Scientist: An arginine stands out on one helix of this site, with two more a turn along. The target is a thioesterase domain-containing protein from Trichosporonaceae, and the binder is a nanobody, numbered sequentially rather than by an antibody scheme.

The target sequence is: MATETEQRQQQDTATDSRTRTMVPAVEEDTVLLARWLRRMPFAGDTFASSCRAIEAEPLPPINAKGGRDAEGWTAVYEVTVKPEWVNGMGGLHGAAAAWIVDMFTNTSINRLATDTWNPWGPSINIEMNYYAPAMIGTRLRVETVIERMGASISTCRCLISDATTGRRVAGGMHTTMRPAGRKHNPNILLLPERKKPFAKL

The starting nanobody is: EVQLVESGGGLVQAGGSLRLSCAASGSISSNDDMGWYRQAPGKQRVVVASILGGKFILYSNSVKGRFTISRDNAKNTVYLQMNSLKPEDTAVYYCWLDTLNWQEYWGQGTQVTVSS

Computed backbone of the complex, before any changes:
């Protein structure tokens, strides 16, 4: 018990004390994010209209199995609360927060995919915690961290906070499972080093 | 198959204006995404402006307030009105289209040169 708690705290401390080399997003990353989100038939347009890519760690290298050792990989996005996302009290609706967790963790999973490996699939679990309201116009910092990304199961953590104050708004854990027999989906969100065409000079 | 043809580039003095046009032909939907990228000598191609699904507009910070993207869905043509041009805007400007099925198309590019 104490040893497990101490190891968990050391892992958390190592993650917190880790000097992440976070790569700031370029403006094309926001275009790619918006293209991805607007293709979601459920609410994609409204969230795409408000999104920005902020930063992410460099992609882990492709491993010998054709995937990536992605545990701990962190990406940060931003959305600003729109009127159509609020509940009857004028704060961010719990379902909208769940949508953010669902889609932005899926975004991070798909950014890590390779030509032969993408464990993305239907959600089998979304767990949400709600900490504070976020009113219309609040800039939300959306931080995703890959907890596990195996052959067909992915678990990704997401924290939503006020980008100005740092106050926690909501958080969640999203688990997906690629169905047996389904081919890996192609990587739809290409990072600059993989998809962006280089103009020949 | 889609083809994109840019026009409207040229030489202009700083402070001047240009209007770029890009006509798209082929199997095109008004819900496809269109936009403009530019590539300065020795640099990567970067986004300038995009109009996603004909209604959601994004601008790079370097051009906000100076450039305006618009789209004529009847003609499948996207425009870039470039005002208050600066020497830093000198680049080859590329029209870009992305279908909802993730197929990308690029134009041949049109040179914009802004002299001081």

What meets those arginines?

Colleague: The binder's Asp33, Asp98 and Glu104 form salt bridges to the cluster of Arg35, Arg38 and Arg39, while its Leu52 and Trp102 pack alongside. All structures and binding outcomes here are predictions from modeled interfaces, not measurements. Each mutant is compared with the reference, the best design so far.

Scientist: What happens with Asp33→Ser in CDR1 and Leu58→Ile in CDR2?

Colleague: The pair is predicted to weaken binding, and no reliable pose emerges. Asp33 bridges the target's Arg38 and Arg39, and Leu58 rests on its Val31. Losing the charge may matter, but the two effects cannot be separated.

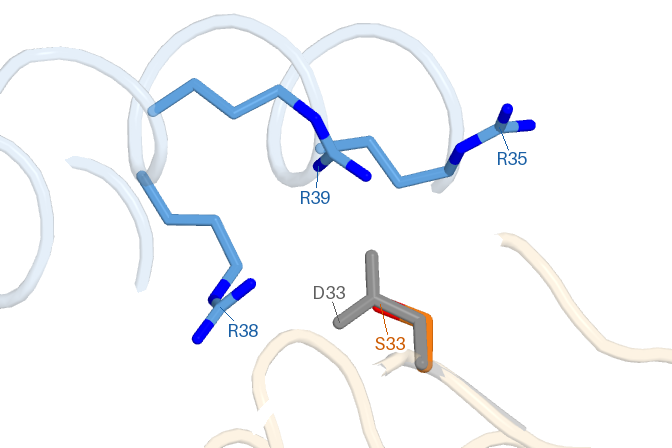
Asp33→Ser overlaid on the reference pose near Arg35, Arg38 and Arg39, with the old side chain gray, the new orange and target residues blue. Only one of the repeated predictions is pictured each time, with dashes for its possible hydrogen bonds; the text goes by what most predictions agree on, which may be fewer bonds.

Scientist: And Lys55→Ser with Phe56→Leu, in CDR2?

Colleague: They are predicted to boost binding greatly, so this becomes the reference. Position 55 gives up a salt bridge to the target's Asp45, while leucine keeps phenylalanine's packing on Ala48 and Ser49. The binder's Ser60 gains a hydrogen bond to Glu27. Smaller side chains may let the nanobody settle better.

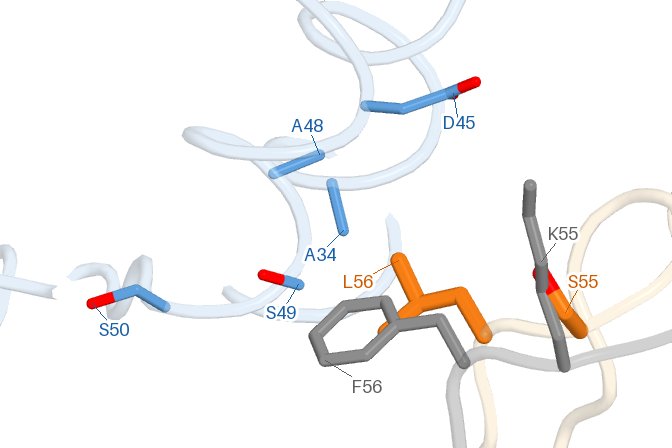
Lys55→Ser and Phe56→Leu near the target's Asp45, Ala48 and Ser49.

Scientist: How about Leu100→Tyr and Trp102→Lys in CDR3?

Colleague: Binding is predicted to weaken sharply, with the placement left uncertain. In the reference, Leu100 lies against the target's Arg39, and Trp102 against Arg35, Trp36, Arg39 and Pro192. Lysine replaces a broad ring with positive charge among arginines, a likely liability, though tyrosine may contribute.

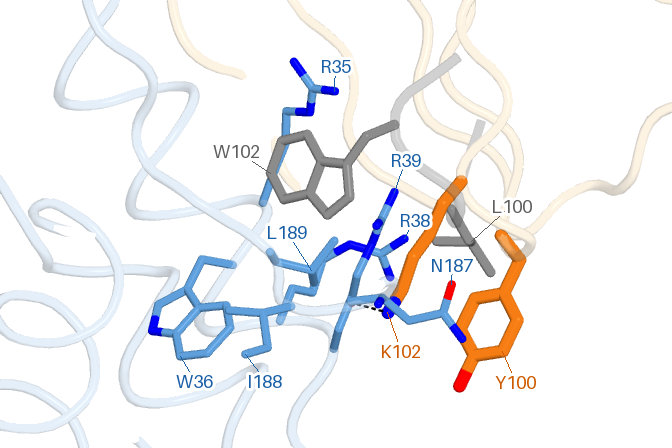
Leu100→Tyr and Trp102→Lys beside the target's Arg35, Trp36 and Arg39.

Scientist: Leu56→Gln with Leu100→Gly?

Colleague: That is predicted to be strongly deleterious, and it yields no trustworthy complex. Both leucines offer nonpolar packing, on the target's Ala48 and Ser49 and on Arg39 respectively, which a polar amide and a glycine probably cannot replace.

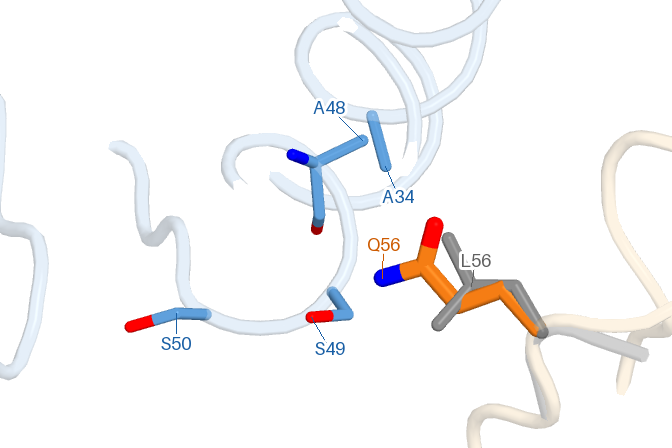
Leu56→Gln overlaid on the reference pose near the target's Ala48 and Ser49.

Scientist: Suppose Leu56→Gln comes with Gln103→Glu in CDR3.

Colleague: This too is predicted to diminish binding greatly, without a dependable pose. Gln103 has no lasting contact with the target, so suspicion falls on losing Leu56's packing.

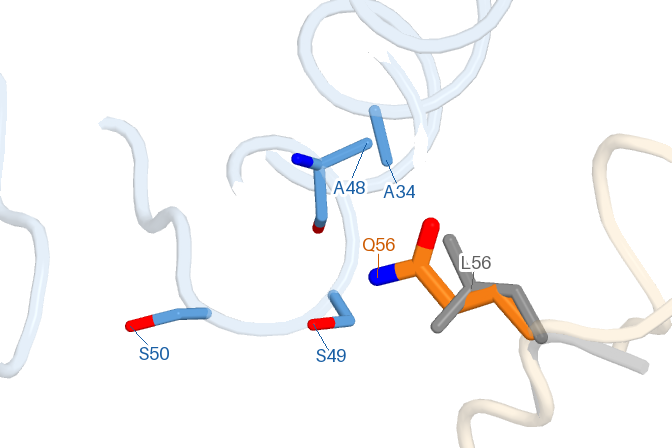
Leu56→Gln overlaid on the reference pose by the target's Ala34, Ala48 and Ser49.

Scientist: What of Leu52→Ile in CDR2 and Thr99→Asn in CDR3?

Colleague: They are predicted to weaken binding severely, and the docking is unresolved. Leu52 fits against the target's Ala34, Arg35 and Arg38, while Thr99 has a backbone hydrogen bond to Arg39. Isoleucine branches nearer the backbone and may fit poorly, but either mutation could be responsible.

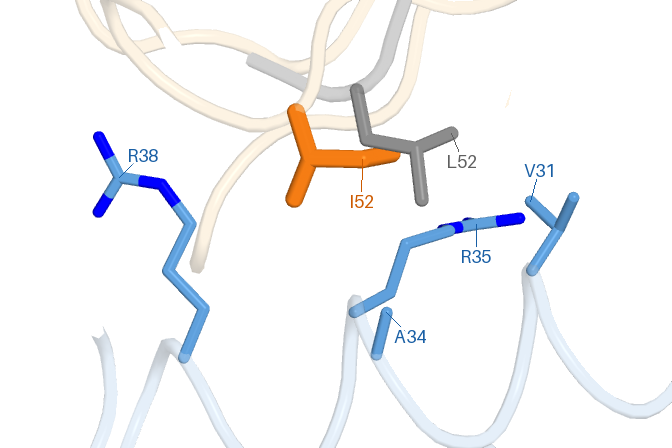
Leu52→Ile near the target's Ala34, Arg35 and Arg38.

Scientist: Leu52→Tyr together with its neighbor, Gly53→Gln?

Colleague: The combination is predicted to be highly deleterious, with no clear binding geometry. Leu52 already sits against the target helix and Gly53 grazes Arg38, so two larger side chains may crowd it.

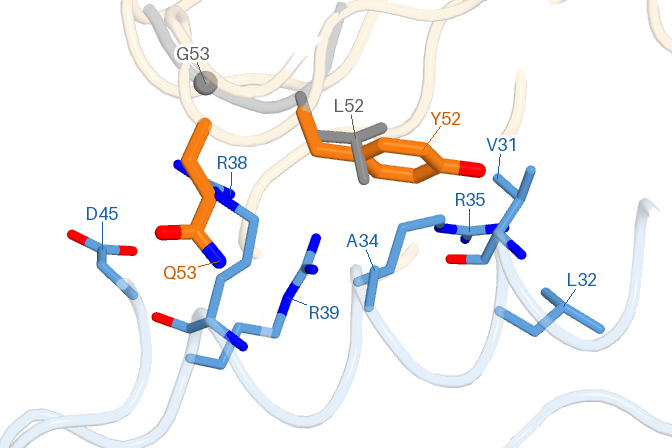
Leu52→Tyr and Gly53→Gln overlaid on the reference pose by the target's Ala34, Arg35 and Arg38.

Scientist: What does Glu104→Leu in CDR3 do?

Colleague: It is predicted to strengthen binding and is carried forward. In the outgoing reference, Glu104 only brushes the target's Arg35 and Lys195; leucine just brushes Arg35. The binder's Asp98 gains a backbone hydrogen bond to Arg39, and Trp102 gains Ile188 but loses Arg35. Leu100 loosens from Arg39. An acid without a firm partner seems dispensable.

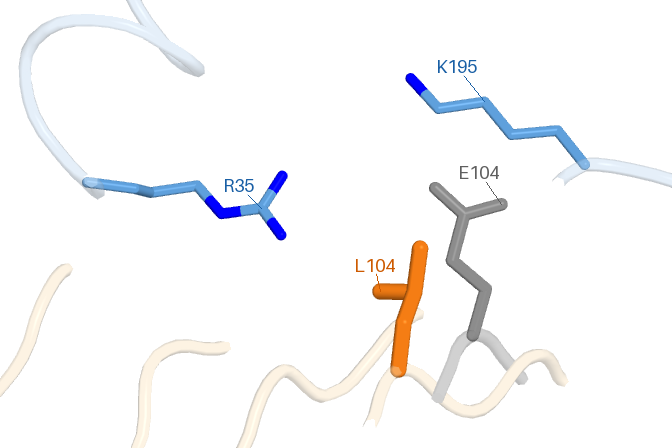
Glu104→Leu near the target's Arg35 and Lys195.

Scientist: And Asp98→Trp, in the same loop?

Colleague: That mutation is predicted to diminish binding. Tryptophan still packs on the target's Arg35 but forfeits the salt bridges to Arg35 and Arg39 and the backbone hydrogen bond to Arg39. The binder's Asp33 and Thr99 pick up bonds to Arg35, apparently too little compensation for this well-paired acid.

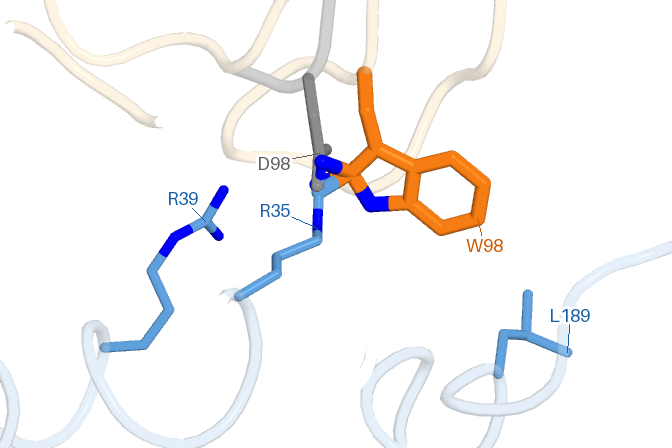
Asp98→Trp by the target's Arg35 and Arg39.

Scientist: Leu56→Phe with Leu100→Phe?

Colleague: The two rings are predicted to be deleterious. Phe56 keeps the target's Ala48 and Ser49 and adds Ala34, while Phe100 packs on Arg39, which leucine merely skims. The contacts alone do not explain the decline.

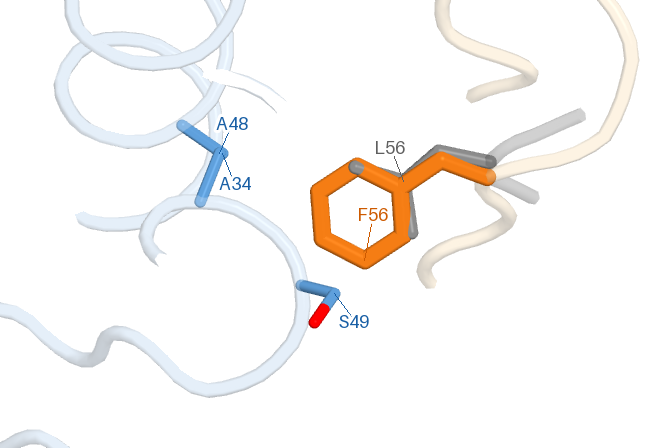
Leu56→Phe near the target's Ala34, Ala48 and Ser49.

Scientist: How does Asn31→Thr in CDR1 fare with Gly53→Met?

Colleague: Binding is predicted to weaken greatly, and no convincing pose is found. Asn31 has a backbone hydrogen bond to the target's Arg38, which Gly53 lightly touches. A branched residue or added bulk could disturb that close approach.

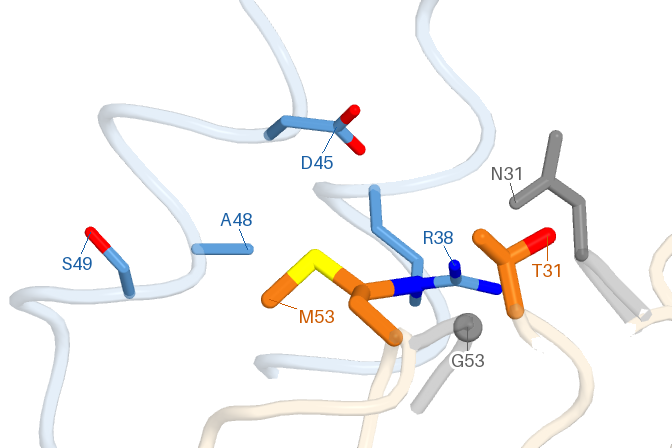
Asn31→Thr and Gly53→Met near the target's Arg38 and Asp45.

Scientist: Asn31→Leu with Leu52→Tyr?

Colleague: These are predicted to diminish binding steeply, leaving the orientation in doubt. Both original residues contact the target's Arg38, and bulkier replacements may not fit around it.

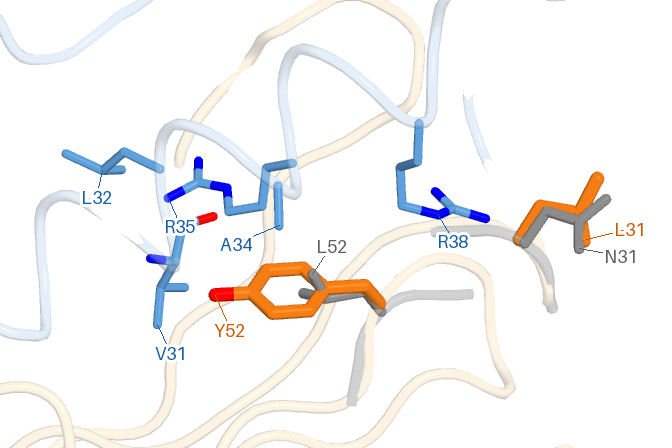
Asn31→Leu and Leu52→Tyr overlaid on the reference pose by the target's Arg35 and Arg38.

Scientist: What about Leu52→Asp alone?

Colleague: It is predicted to be strongly deleterious, with no credible pose. An acid might seem suited to arginines, but Leu52 packs on the target's Ala34 as well as Arg35 and Arg38. This spot apparently wants a nonpolar shape.

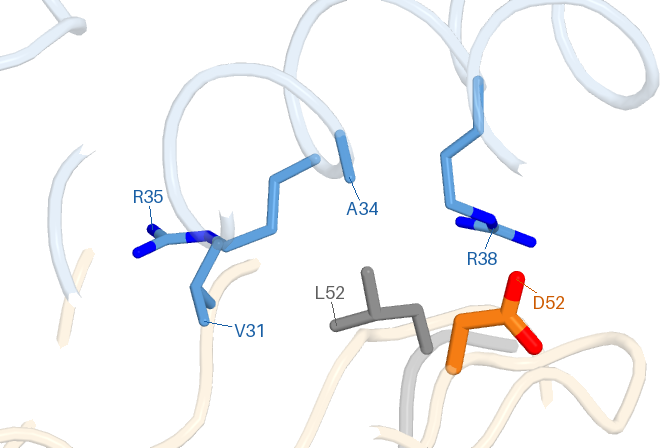
Leu52→Asp overlaid on the reference pose near the target's Ala34, Arg35 and Arg38.

Scientist: And Leu56→Gln with Leu100→Gly on the current reference?

Colleague: Again they are predicted to weaken binding greatly. This time a pose emerges: Gln56 trades packing for a hydrogen bond to the backbone of the target's Ala48, and Gly100 hardly reaches Arg39. That bond seems a poor substitute for nonpolar contact.

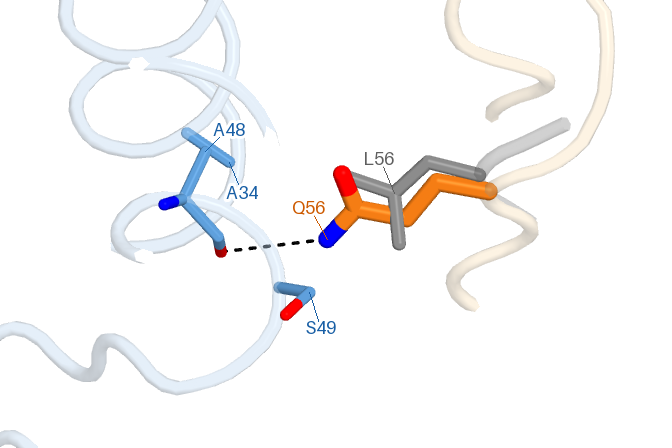
Leu56→Gln beside the target's Ala48 and Ser49.

Scientist: Ser50→Trp and Leu58→Val, both in CDR2?

Colleague: Together they are predicted to diminish binding sharply. Both pack on the target's Val31, which Ser50 only grazes. However, the binder's Leu52 loses its packing on Arg35 and Arg38, and Asp33 its packing on Arg38. The large ring may prop the surfaces apart.

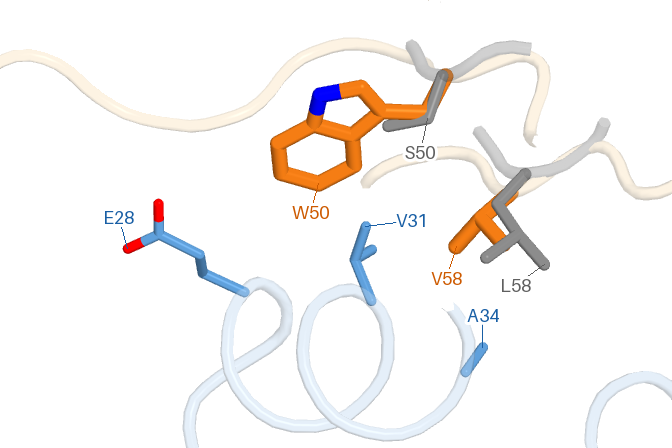
Ser50→Trp and Leu58→Val around the target's Val31.

Scientist: Leu52→Ile with Leu100→Phe?

Colleague: This mutant is predicted to be highly deleterious. Ile52 keeps the target's Arg35 and Arg38 but misses Ala34. Although Phe100 packs on Arg38 and Arg39, the binder's Asp33 loses packing on Arg38, and Trp102 on Ile188. Even leucine's isomer may alter the fit.

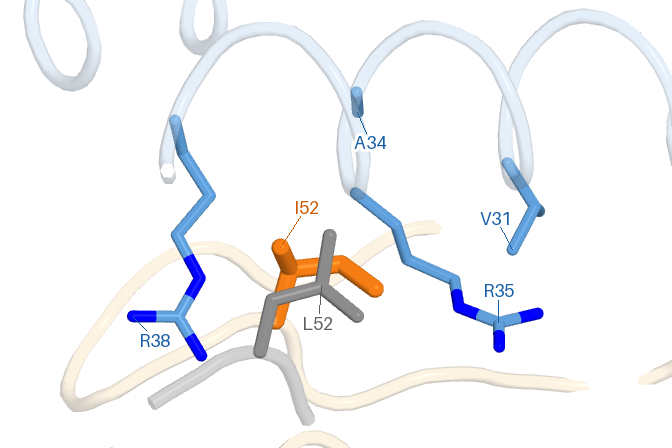
Leu52→Ile by the target's Ala34, Arg35 and Arg38.

Scientist: And Leu52→Lys by itself?

Colleague: Lysine is predicted to weaken binding severely, and the complex is poorly defined. Like aspartate, it puts charge where leucine packs on the target's Ala34, and the nearby arginines may also repel it.

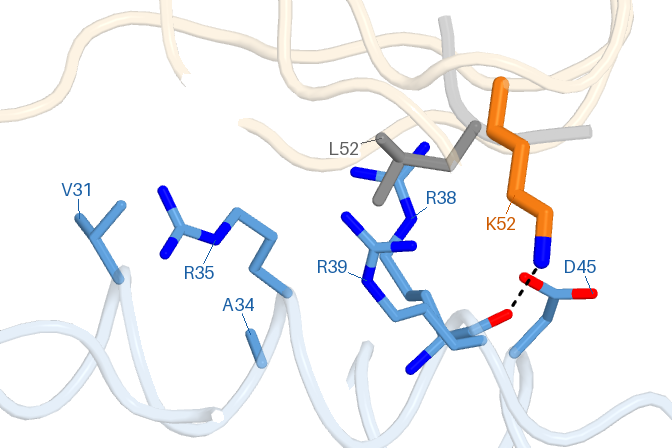
Leu52→Lys near the target's Ala34, Arg35 and Arg38.

Scientist: What about Ser50→Thr with Leu104→Gly?

Colleague: They are predicted to be beneficial, giving a new reference. Threonine, one methyl larger, packs on the target's Val31, while glycine drops a faint contact with Arg35. The pose shifts: the binder's Leu100 regains Arg39 and Trp102 regains Arg35, while its Asp33 and Leu52 lose packing on Arg38, and its Arg45 leaves Phe198. Neither mutation can take sole credit.

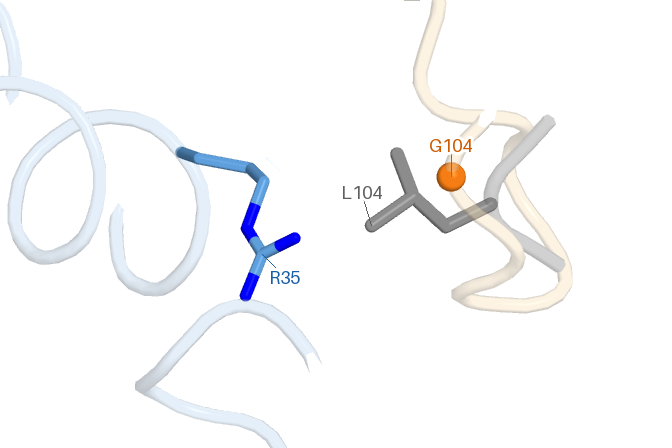
Leu104→Gly near the target's Arg35.

Scientist: Which design is best overall?

Colleague: That last one, carrying Ser50→Thr, Lys55→Ser, Phe56→Leu and Glu104→Gly. It is predicted to strengthen binding greatly over the start, with a confidently modeled interface.

Its sequence is: EVQLVESGGGLVQAGGSLRLSCAASGSISSNDDMGWYRQAPGKQRVVVATILGGSLILYSNSVKGRFTISRDNAKNTVYLQMNSLKPEDTAVYYCWLDTLNWQGYWGQGTQVTVSS

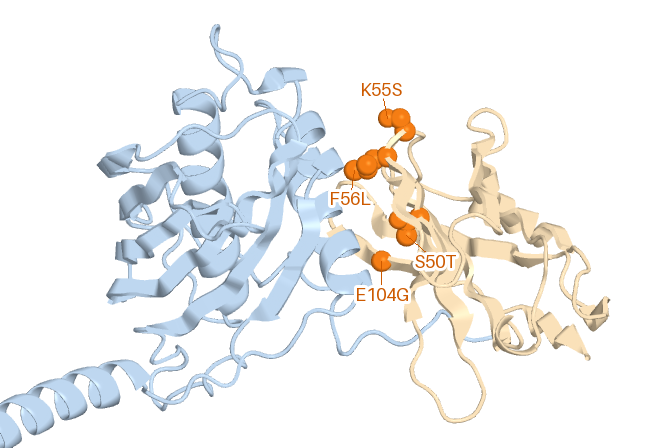
The final complex, with the target pale blue, the binder pale orange and side chains that differ from the start as orange spheres.

Scientist: So what does this target want from a binder?

Colleague: The predictions favor acids at binder positions 33 and 98 to pair with the arginine cluster, and Trp102 lying across the target's Arg35, Trp36, Arg39 and Ile188. They favor modest side chains for packing along the helices: Thr50 and Leu58 on Val31, Leu52 on Ala34, and Leu56 on Ala48 and Ser49. The framework contributes too, with Tyr37, Ser60 and Asn61 hydrogen bonding to the target's Glu27 or Glu28, and Trp106 resting on Leu191, Pro197 and Phe198. Binder positions 55 and 104 need no charge. The predictions disfavor charge at 52 and tryptophan at 98 and, less certainly because those mutations come in pairs, glutamine at 56, lysine at 102 and bulk at 50, 52 or 53.